Designing a minibinder for ribosomal RNA small subunit methyltransferase I

Target sequence: MKNDGSLYVISTPIGNRDDITLRALQVLKKCDIIASEDTRHSGSLMSHYGIKGTFLSYNDRNKNRRIPLILNMLKEGKNIGLVSDAGTPLISDPGYQIVQAVIRENIEIIPIPGPSAILTALSVSGMPTDAFAFYGFIPKKGKRRKLILNSIGNTWTTSILFESPLRIKETLKAIYEYCGNRKVVLARELTKIYEEFIRGDIEILLQKIDNNEIKLKGEIVLLIEGNKNV

Starting binder: GELTEEEREAKPEDYLRIHRLLFGTDAYYFLKDEGMTKEEAHKEIMDEFRFNISYTDFSPEEAEDLIKKFEKWLEKVLDEYEKEIKEEKQ

Co-folded model of the target and the binder:
Amino acid sequence: MKNDGSLYVISTPIGNRDDITLRALQVLKKCDIIASEDTRHSGSLMSHYGIKGTFLSYNDRNKNRRIPLILNMLKEGKNIGLVSDAGTPLISDPGYQIVQAVIRENIEIIPIPGPSAILTALSVSGMPTDAFAFYGFIPKKGKRRKLILNSIGNTWTTSILFESPLRIKETLKAIYEYCGNRKVVLARELTKIYEEFIRGDIEILLQKIDNNEIKLKGEIVLLIEGNKNV
Amino acid sequence: GELTEEEREAKPEDYLRIHRLLFGTDAYYFLKDEGMTKEEAHKEIMDEFRFNISYTDFSPEEAEDLIKKFEKWLEKVLDEYEKEIKEEKQ
């Protein structure tokens, strides 16, 4: 325990490399190992900042093999930085599992704060910020899809989703069916040159999509106004 | 854990030890569970190892020595795992 290293959960930029924090840079330089979903992406990103190091992959494909090895390296006294391809590592299933394993072993875990697409989009959305729920990507089918759509329909709070350009039209139609013609904000390309916020009700956004007035490219954050009648 | 003020340096022997542990589990998984040939697994692992070492501070001579040692080890491990998997099917 006292001789164990620490797992540092490190937020990285979501599209603009200038958004990395000074503390994130300092911690990354001092970690013995940097764990990431794709070492080619993270290695390239770290090279931009002049950071050299030992990189290892930790992703859905290898998580079950990597977790015991990462725990052993931490117990040997290695300090390990966990980064994602963008933003905060805990959004993905592999990030959750290694954090849970580290906590279960009573190994120290330290968050290094930074960029979040969720909070970035919410902060300029014009929607209530005092309570909100984030659902990630809505499943394509099944009971969980229906539960999420019903939750969005029945809550007074702001709902936040990630979505792909390929699926955004279907998702907006589904929200319309479950929730009615809600006010929404579509945020795309956050922190990048072509950053755009499209505001309106669902019918207006669907019309704009059908008229090719919205570029369906890049990463999307969708915010849905809560139900005012609950 | 407390981070020191000094930047960490990777030692060649420790780097090799860590990567043998990581890729040893990958080697078996690629042959057994993904059904890769030895040649496919070898290429996949060596491509990643060569790429990862390019982000270290090792000298060109140190990096080349590590690559040679790792590849020799990997070839032996893949041969051993291939034999084990074939015997399990009998």

The structures and binding effects described here are all computed rather than measured.

Is E34→Q in the binder's first helix worth making?

Prediction: Probably not; binding is expected to fall. E34 forms a salt bridge with target R61, whereas neutral glutamine finds no steady partner. Binder F30 and E44 also lose R61, so the charge may help hold that arginine in place.

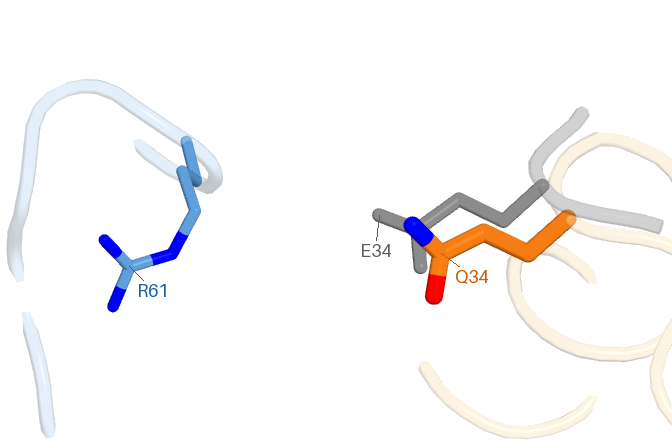
E34→Q beside target R61, with the old side chain gray, the new one orange and target residues blue. Here and below, any dashes link polar atoms that lie close in one sampled model; only those that persist from model to model count as bonds in the text.

Should T25→D with Y29→F be avoided?

Prediction: Yes, modelled binding drops sharply. Phenylalanine rests against target R65 as tyrosine does, but aspartate only grazes it, loosening threonine's contact. Hydrogen bonds to target F55, S57 and R66 also disappear. Either change could be responsible.

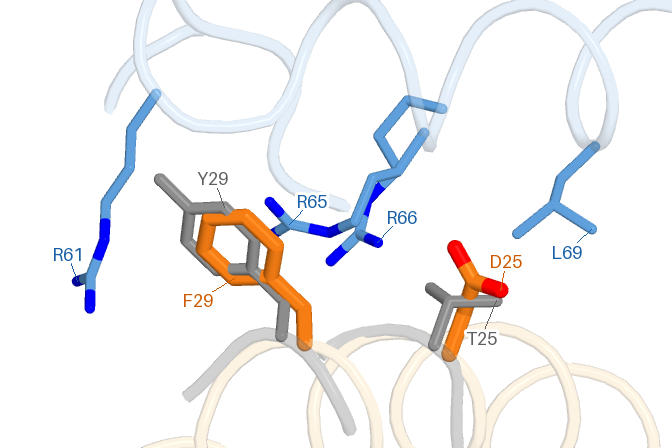
T25→D and Y29→F with target R61, R65, R66 and L69.

Is binding worse or better with I18→L and E34→A?

Prediction: Neither; it is computed to be about the same. Leucine gives up isoleucine's packing against target M73 and K78, and alanine cannot bridge to target R61. New contacts from the second helix to target T39, R40 and F55 may compensate.

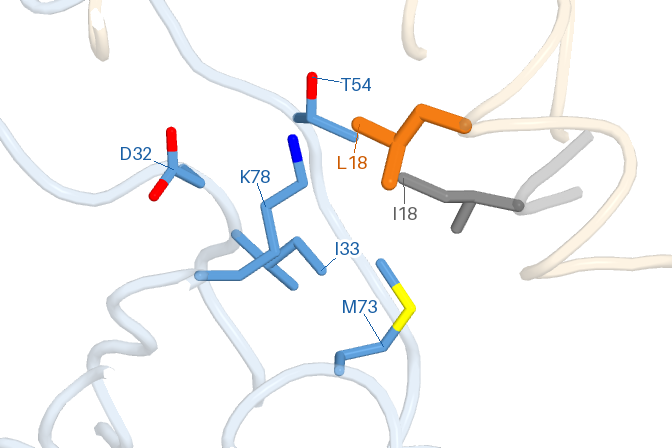
I18→L among target D32, I33, T54, M73 and K78.

Does Y55→F in the second helix improve binding?

Prediction: Yes, a gain is expected, and this design becomes the current lead. The ring loses its hydrogen bond to the backbone of target S44 but stays against target G43 and F55, and now meets S47. This patch seems to suit a nonpolar ring.

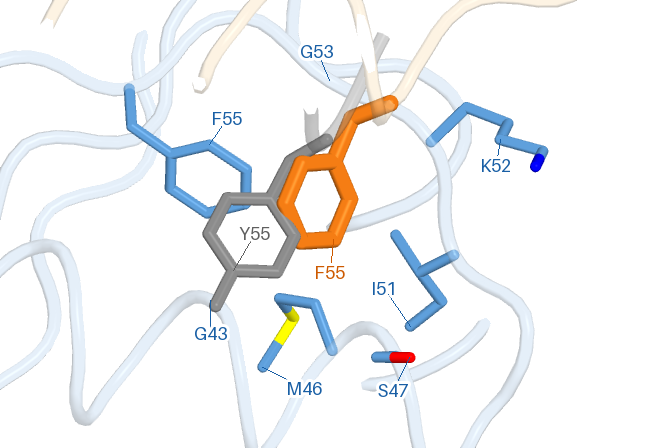
Y55→F near target G43, S47, G53 and F55.

Are T25→N, F30→Y and E48→R together harmful or helpful?

Prediction: Harmful, by the calculation. Asparagine adds a hydrogen bond to target R65, while position 30 remains in faint contact. Arginine reaches target T39 but replaces E48's salt bridge to target R40 with neighboring positive charges. That repulsion is a plausible, unisolated cause.

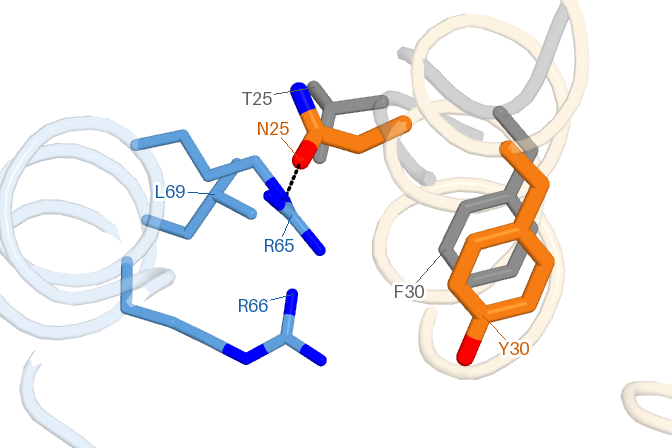
T25→N and F30→Y near target R65, R66 and L69.

Is E34→D bad news for binding?

Prediction: Yes, modelled binding suffers. Aspartate keeps the charge but loses the salt bridge to target R61 and only brushes R65. Being one carbon shorter, it probably lacks the reach.

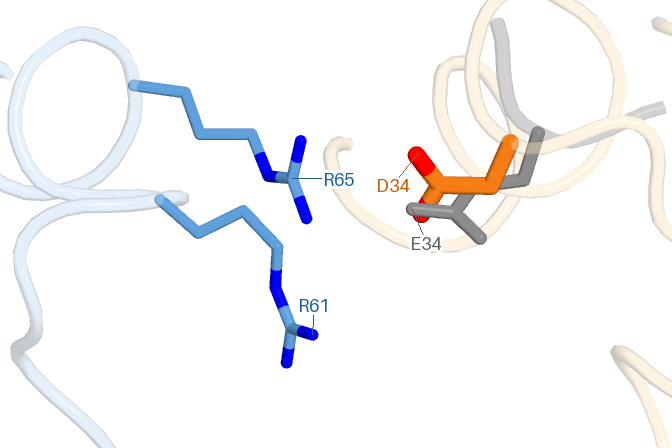
E34→D with target R61 and R65.

Is it worth making L22→A and T25→A?

Prediction: Probably, yes. Binding is predicted to rise, and this becomes the current lead. Position 22 trades packing on target L56 for a backbone hydrogen bond to R66, while position 25 settles against target R65. The binder shifts, bringing its L21 onto target L69 and its H19 to the backbone of target F55. Smaller side chains may let the first helix seat more closely.

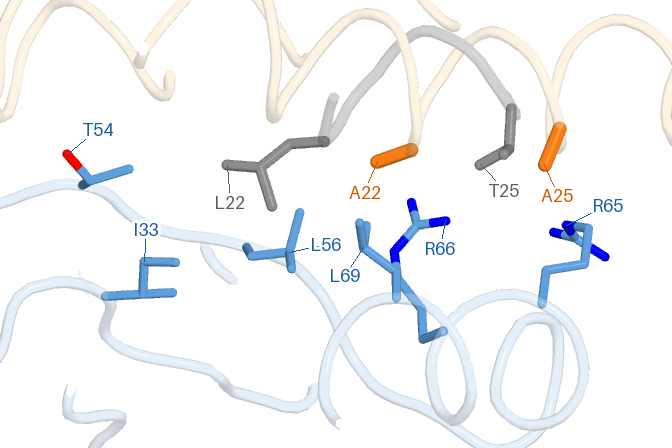
L22→A and T25→A facing target L56, R65, R66 and L69.

Should D26→Y be avoided?

Prediction: Yes, expected binding falls steeply. D26 forms salt bridges with target R65 and R66, which a bulky, neutral tyrosine cannot do. The variant cannot be placed on the target with confidence, so its contacts are unknown.

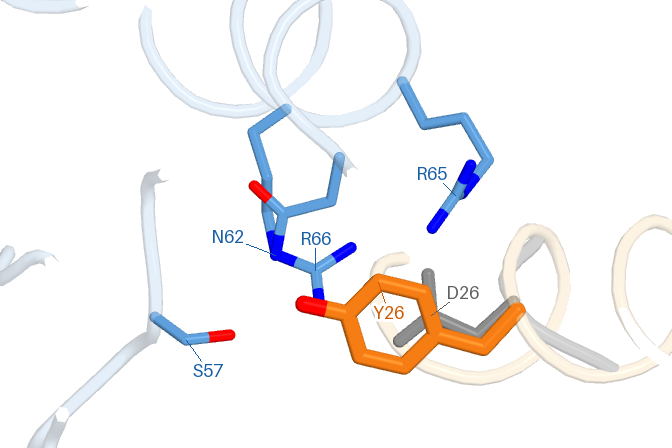
D26→Y, laid onto the earlier design's pose, with target S57, N62, R65 and R66.

Is binding worse or better with E5→T and F23→H?

Prediction: Neither; little difference is expected. Before and after, position 5 only skims target K30 and position 23 only skims target R66, which probably explains the tolerance.

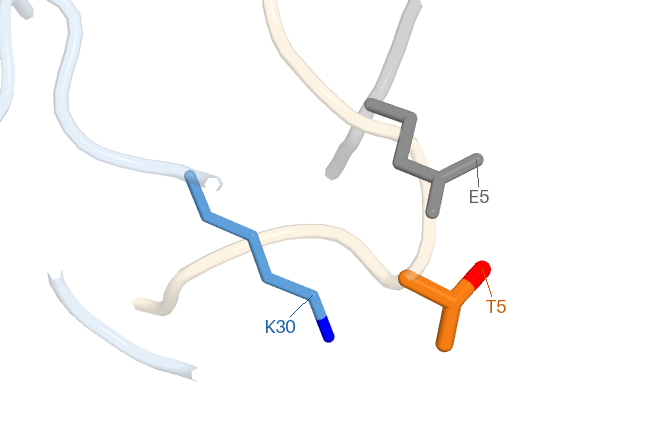
E5→T near target K30, with the old binder laid onto the new pose.

Does E44→Q with N52→L improve binding?

Prediction: No, it is modelled as roughly neutral. Glutamine drops the salt bridge to target R61, and leucine lies against target T39 where asparagine makes a hydrogen bond. Binder E48 now bonds to T39 instead, perhaps offsetting the loss.

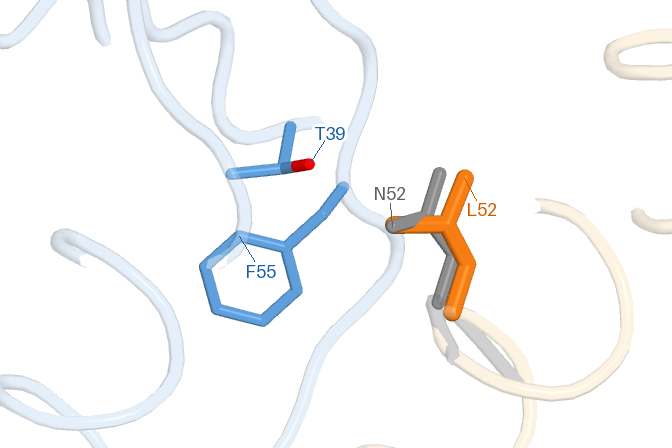
N52→L beside target T39 and F55.

Are Y15→F, A25→N and D26→E harmful or helpful?

Prediction: Very harmful, according to the model. Yet phenylalanine still lies on target T54, asparagine still meets target R65, and glutamate retains the salt bridges to R65 and R66. The contacts leave the drop unexplained, though crowding near those arginines is possible.

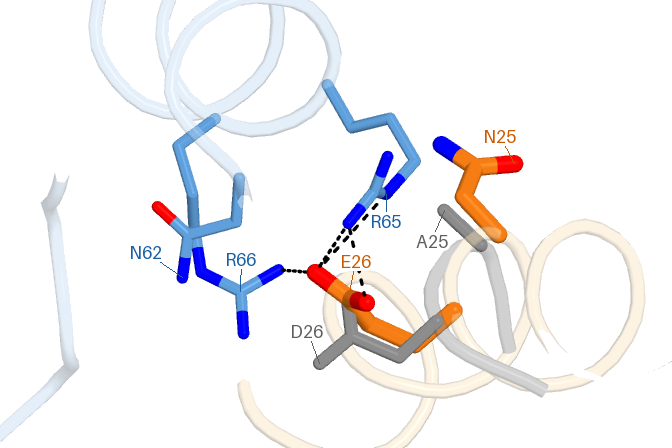
D26→E and A25→N with target N62, R65 and R66.

Is A25→E with T56→Y bad news?

Prediction: Yes, computed binding suffers badly. Glutamate touches target R65, as alanine does, without forming a salt bridge. In the binder's loop, tyrosine presses on target G53 and T54, where threonine has only glancing contact nearby. Added bulk at either site may be the cost.

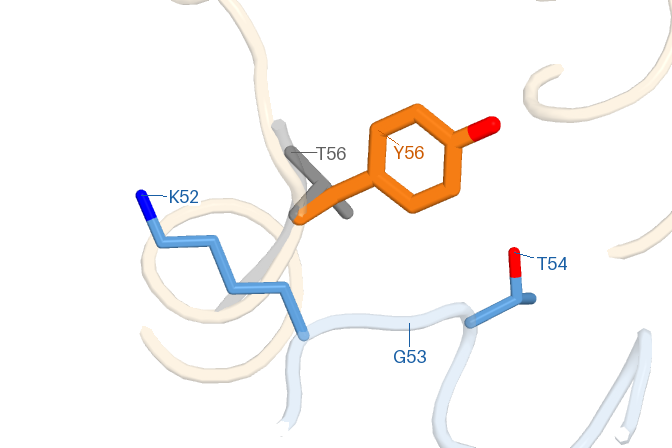
T56→Y beside target K52, G53 and T54.

Is D14→E worth making?

Prediction: Not for binding; no real change is expected. The longer acid keeps the salt bridge to target K78 but also approaches the negative target E76. It is not carried forward from this design.

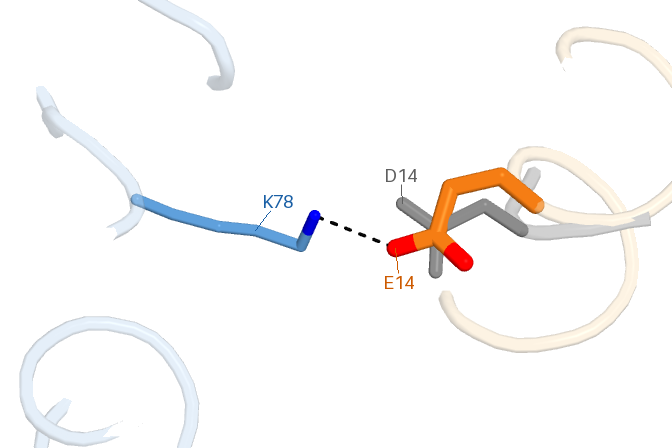
D14→E with target K78.

Should L3→V, H19→Q and D57→E be avoided?

Prediction: Not necessarily; the combination is computed to be neutral. Valine loses leucine's packing on target Y8, V27, K30 and N79, and glutamine loses histidine's hydrogen bond to the backbone of target F55. Position 57 stays against target K52. The lost contacts appear dispensable.

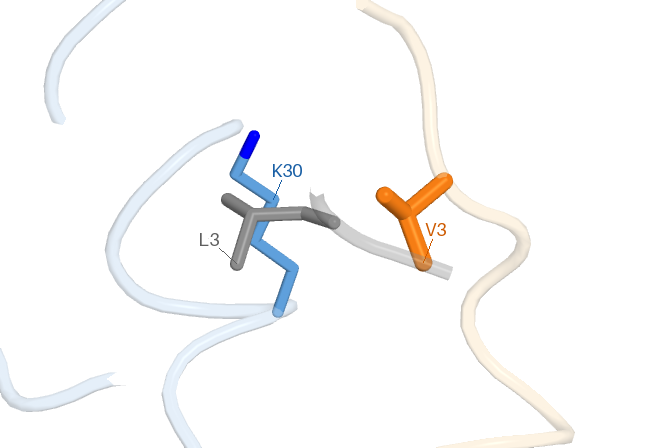
L3→V near target K30, with the old binder laid onto the new pose.

Is binding worse or better with D14→E, D33→E and F51→M?

Prediction: Better, as modelled, so all three enter the current lead. E14 again pairs with target K78, and position 33 has no steady contact either way. Flexible methionine extends phenylalanine's packing on target R40 to T39. Since D14→E alone is neutral, the other changes probably matter, though their shares cannot be separated.

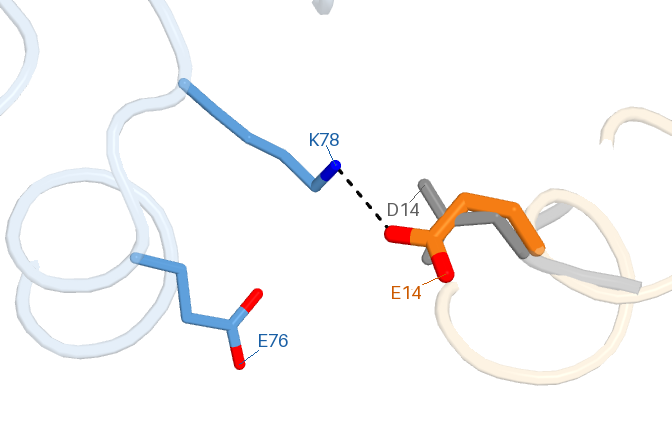
D14→E with target E76 and K78.

Do A22→Q, E34→W and M36→R improve binding?

Prediction: No, they are expected to make it much worse. Glutamine goes beyond alanine's backbone bond to target R66, adding contacts with target L56 and S57. But tryptophan replaces the salt bridge to target R61 with packing, and binder F30 and E44 lose R61 too. Position 36 goes from grazing R61 to having no steady partner. Disruption around R61 may outweigh the additions.

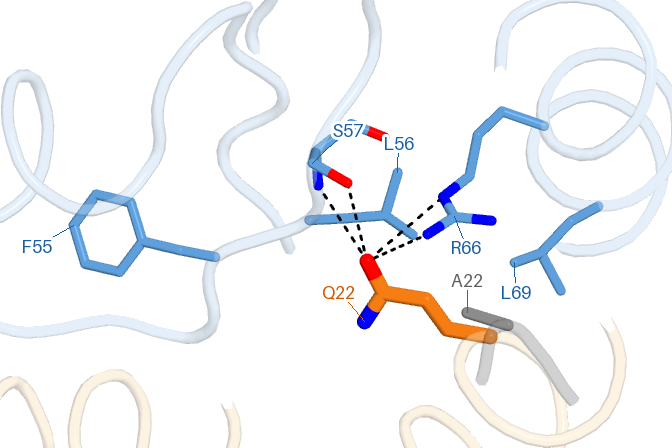
A22→Q among target F55, L56, S57, R66 and L69.

Are Y29→Q, F30→E and E44→Y harmful or helpful?

Prediction: Harmful, with a large computed loss. Position 29 lets go of target R65, and position 30 leaves target R61 to form a salt bridge with R65, which binder A25 and D26 no longer engage. Tyrosine swaps E44's salt bridge to R61 for a hydrogen bond and packing. The new acid may compete with D26 more than it helps.

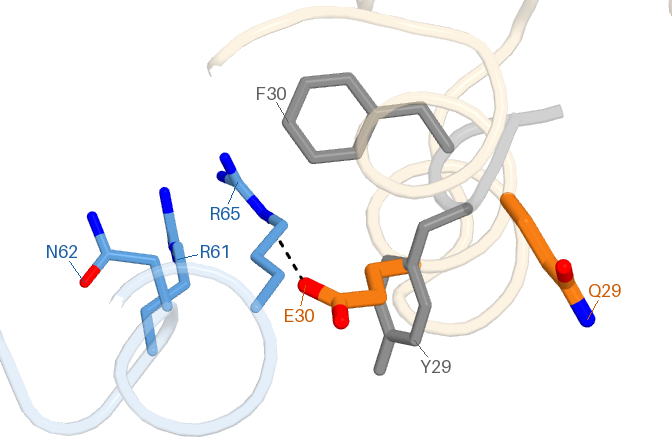
F30→E and Y29→Q near target R61, N62 and R65, with the old binder laid onto the new pose.

The best design carries D14→E, L22→A, T25→A, D33→E, F51→M and Y55→F. It has a confidently modelled interface and is predicted to bind far better than the starting binder.

Final binder: GELTEEEREAKPEEYLRIHRLAFGADAYYFLKEEGMTKEEAHKEIMDEFRMNISFTDFSPEEAEDLIKKFEKWLEKVLDEYEKEIKEEKQ

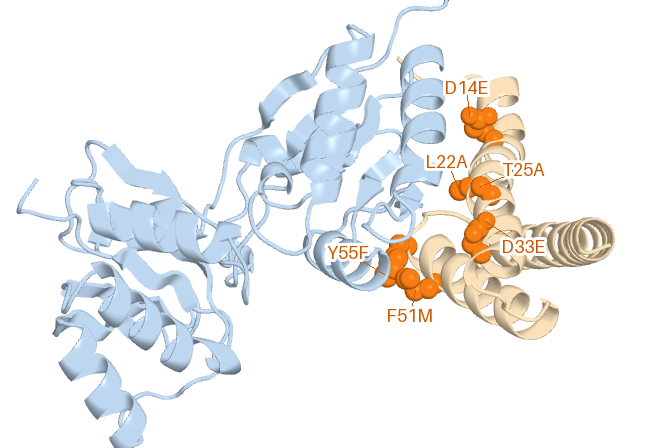
The final complex, with the target pale blue, the binder pale orange and side chains that differ from the start as orange spheres.

What does this target want from a binder?

The predictions favor well-placed acids facing its arginines: aspartate at binder position 26 for target R65 and R66, and glutamate at 34 for R61, although one combination tolerates alanine there. They favor alanines at binder 22 and 25, with Y29 and F30 resting on target R65 and R61. On the binder's second helix, they favor phenylalanine over tyrosine at 55, against target G43 and F55, and accept methionine at 51, against target T39 and R40. Binder positions 3, 5, 14, 19, 23, 44, 52 and 57 tolerate some substitution.

The predictions argue against tyrosine at binder 26 and against glutamine or aspartate at 34. Less certainly, because these come in combinations, they disfavor enlarging the alanines at 22 and 25, replacing the rings at 29 and 30 with polar side chains, and placing a positive charge beside target R40.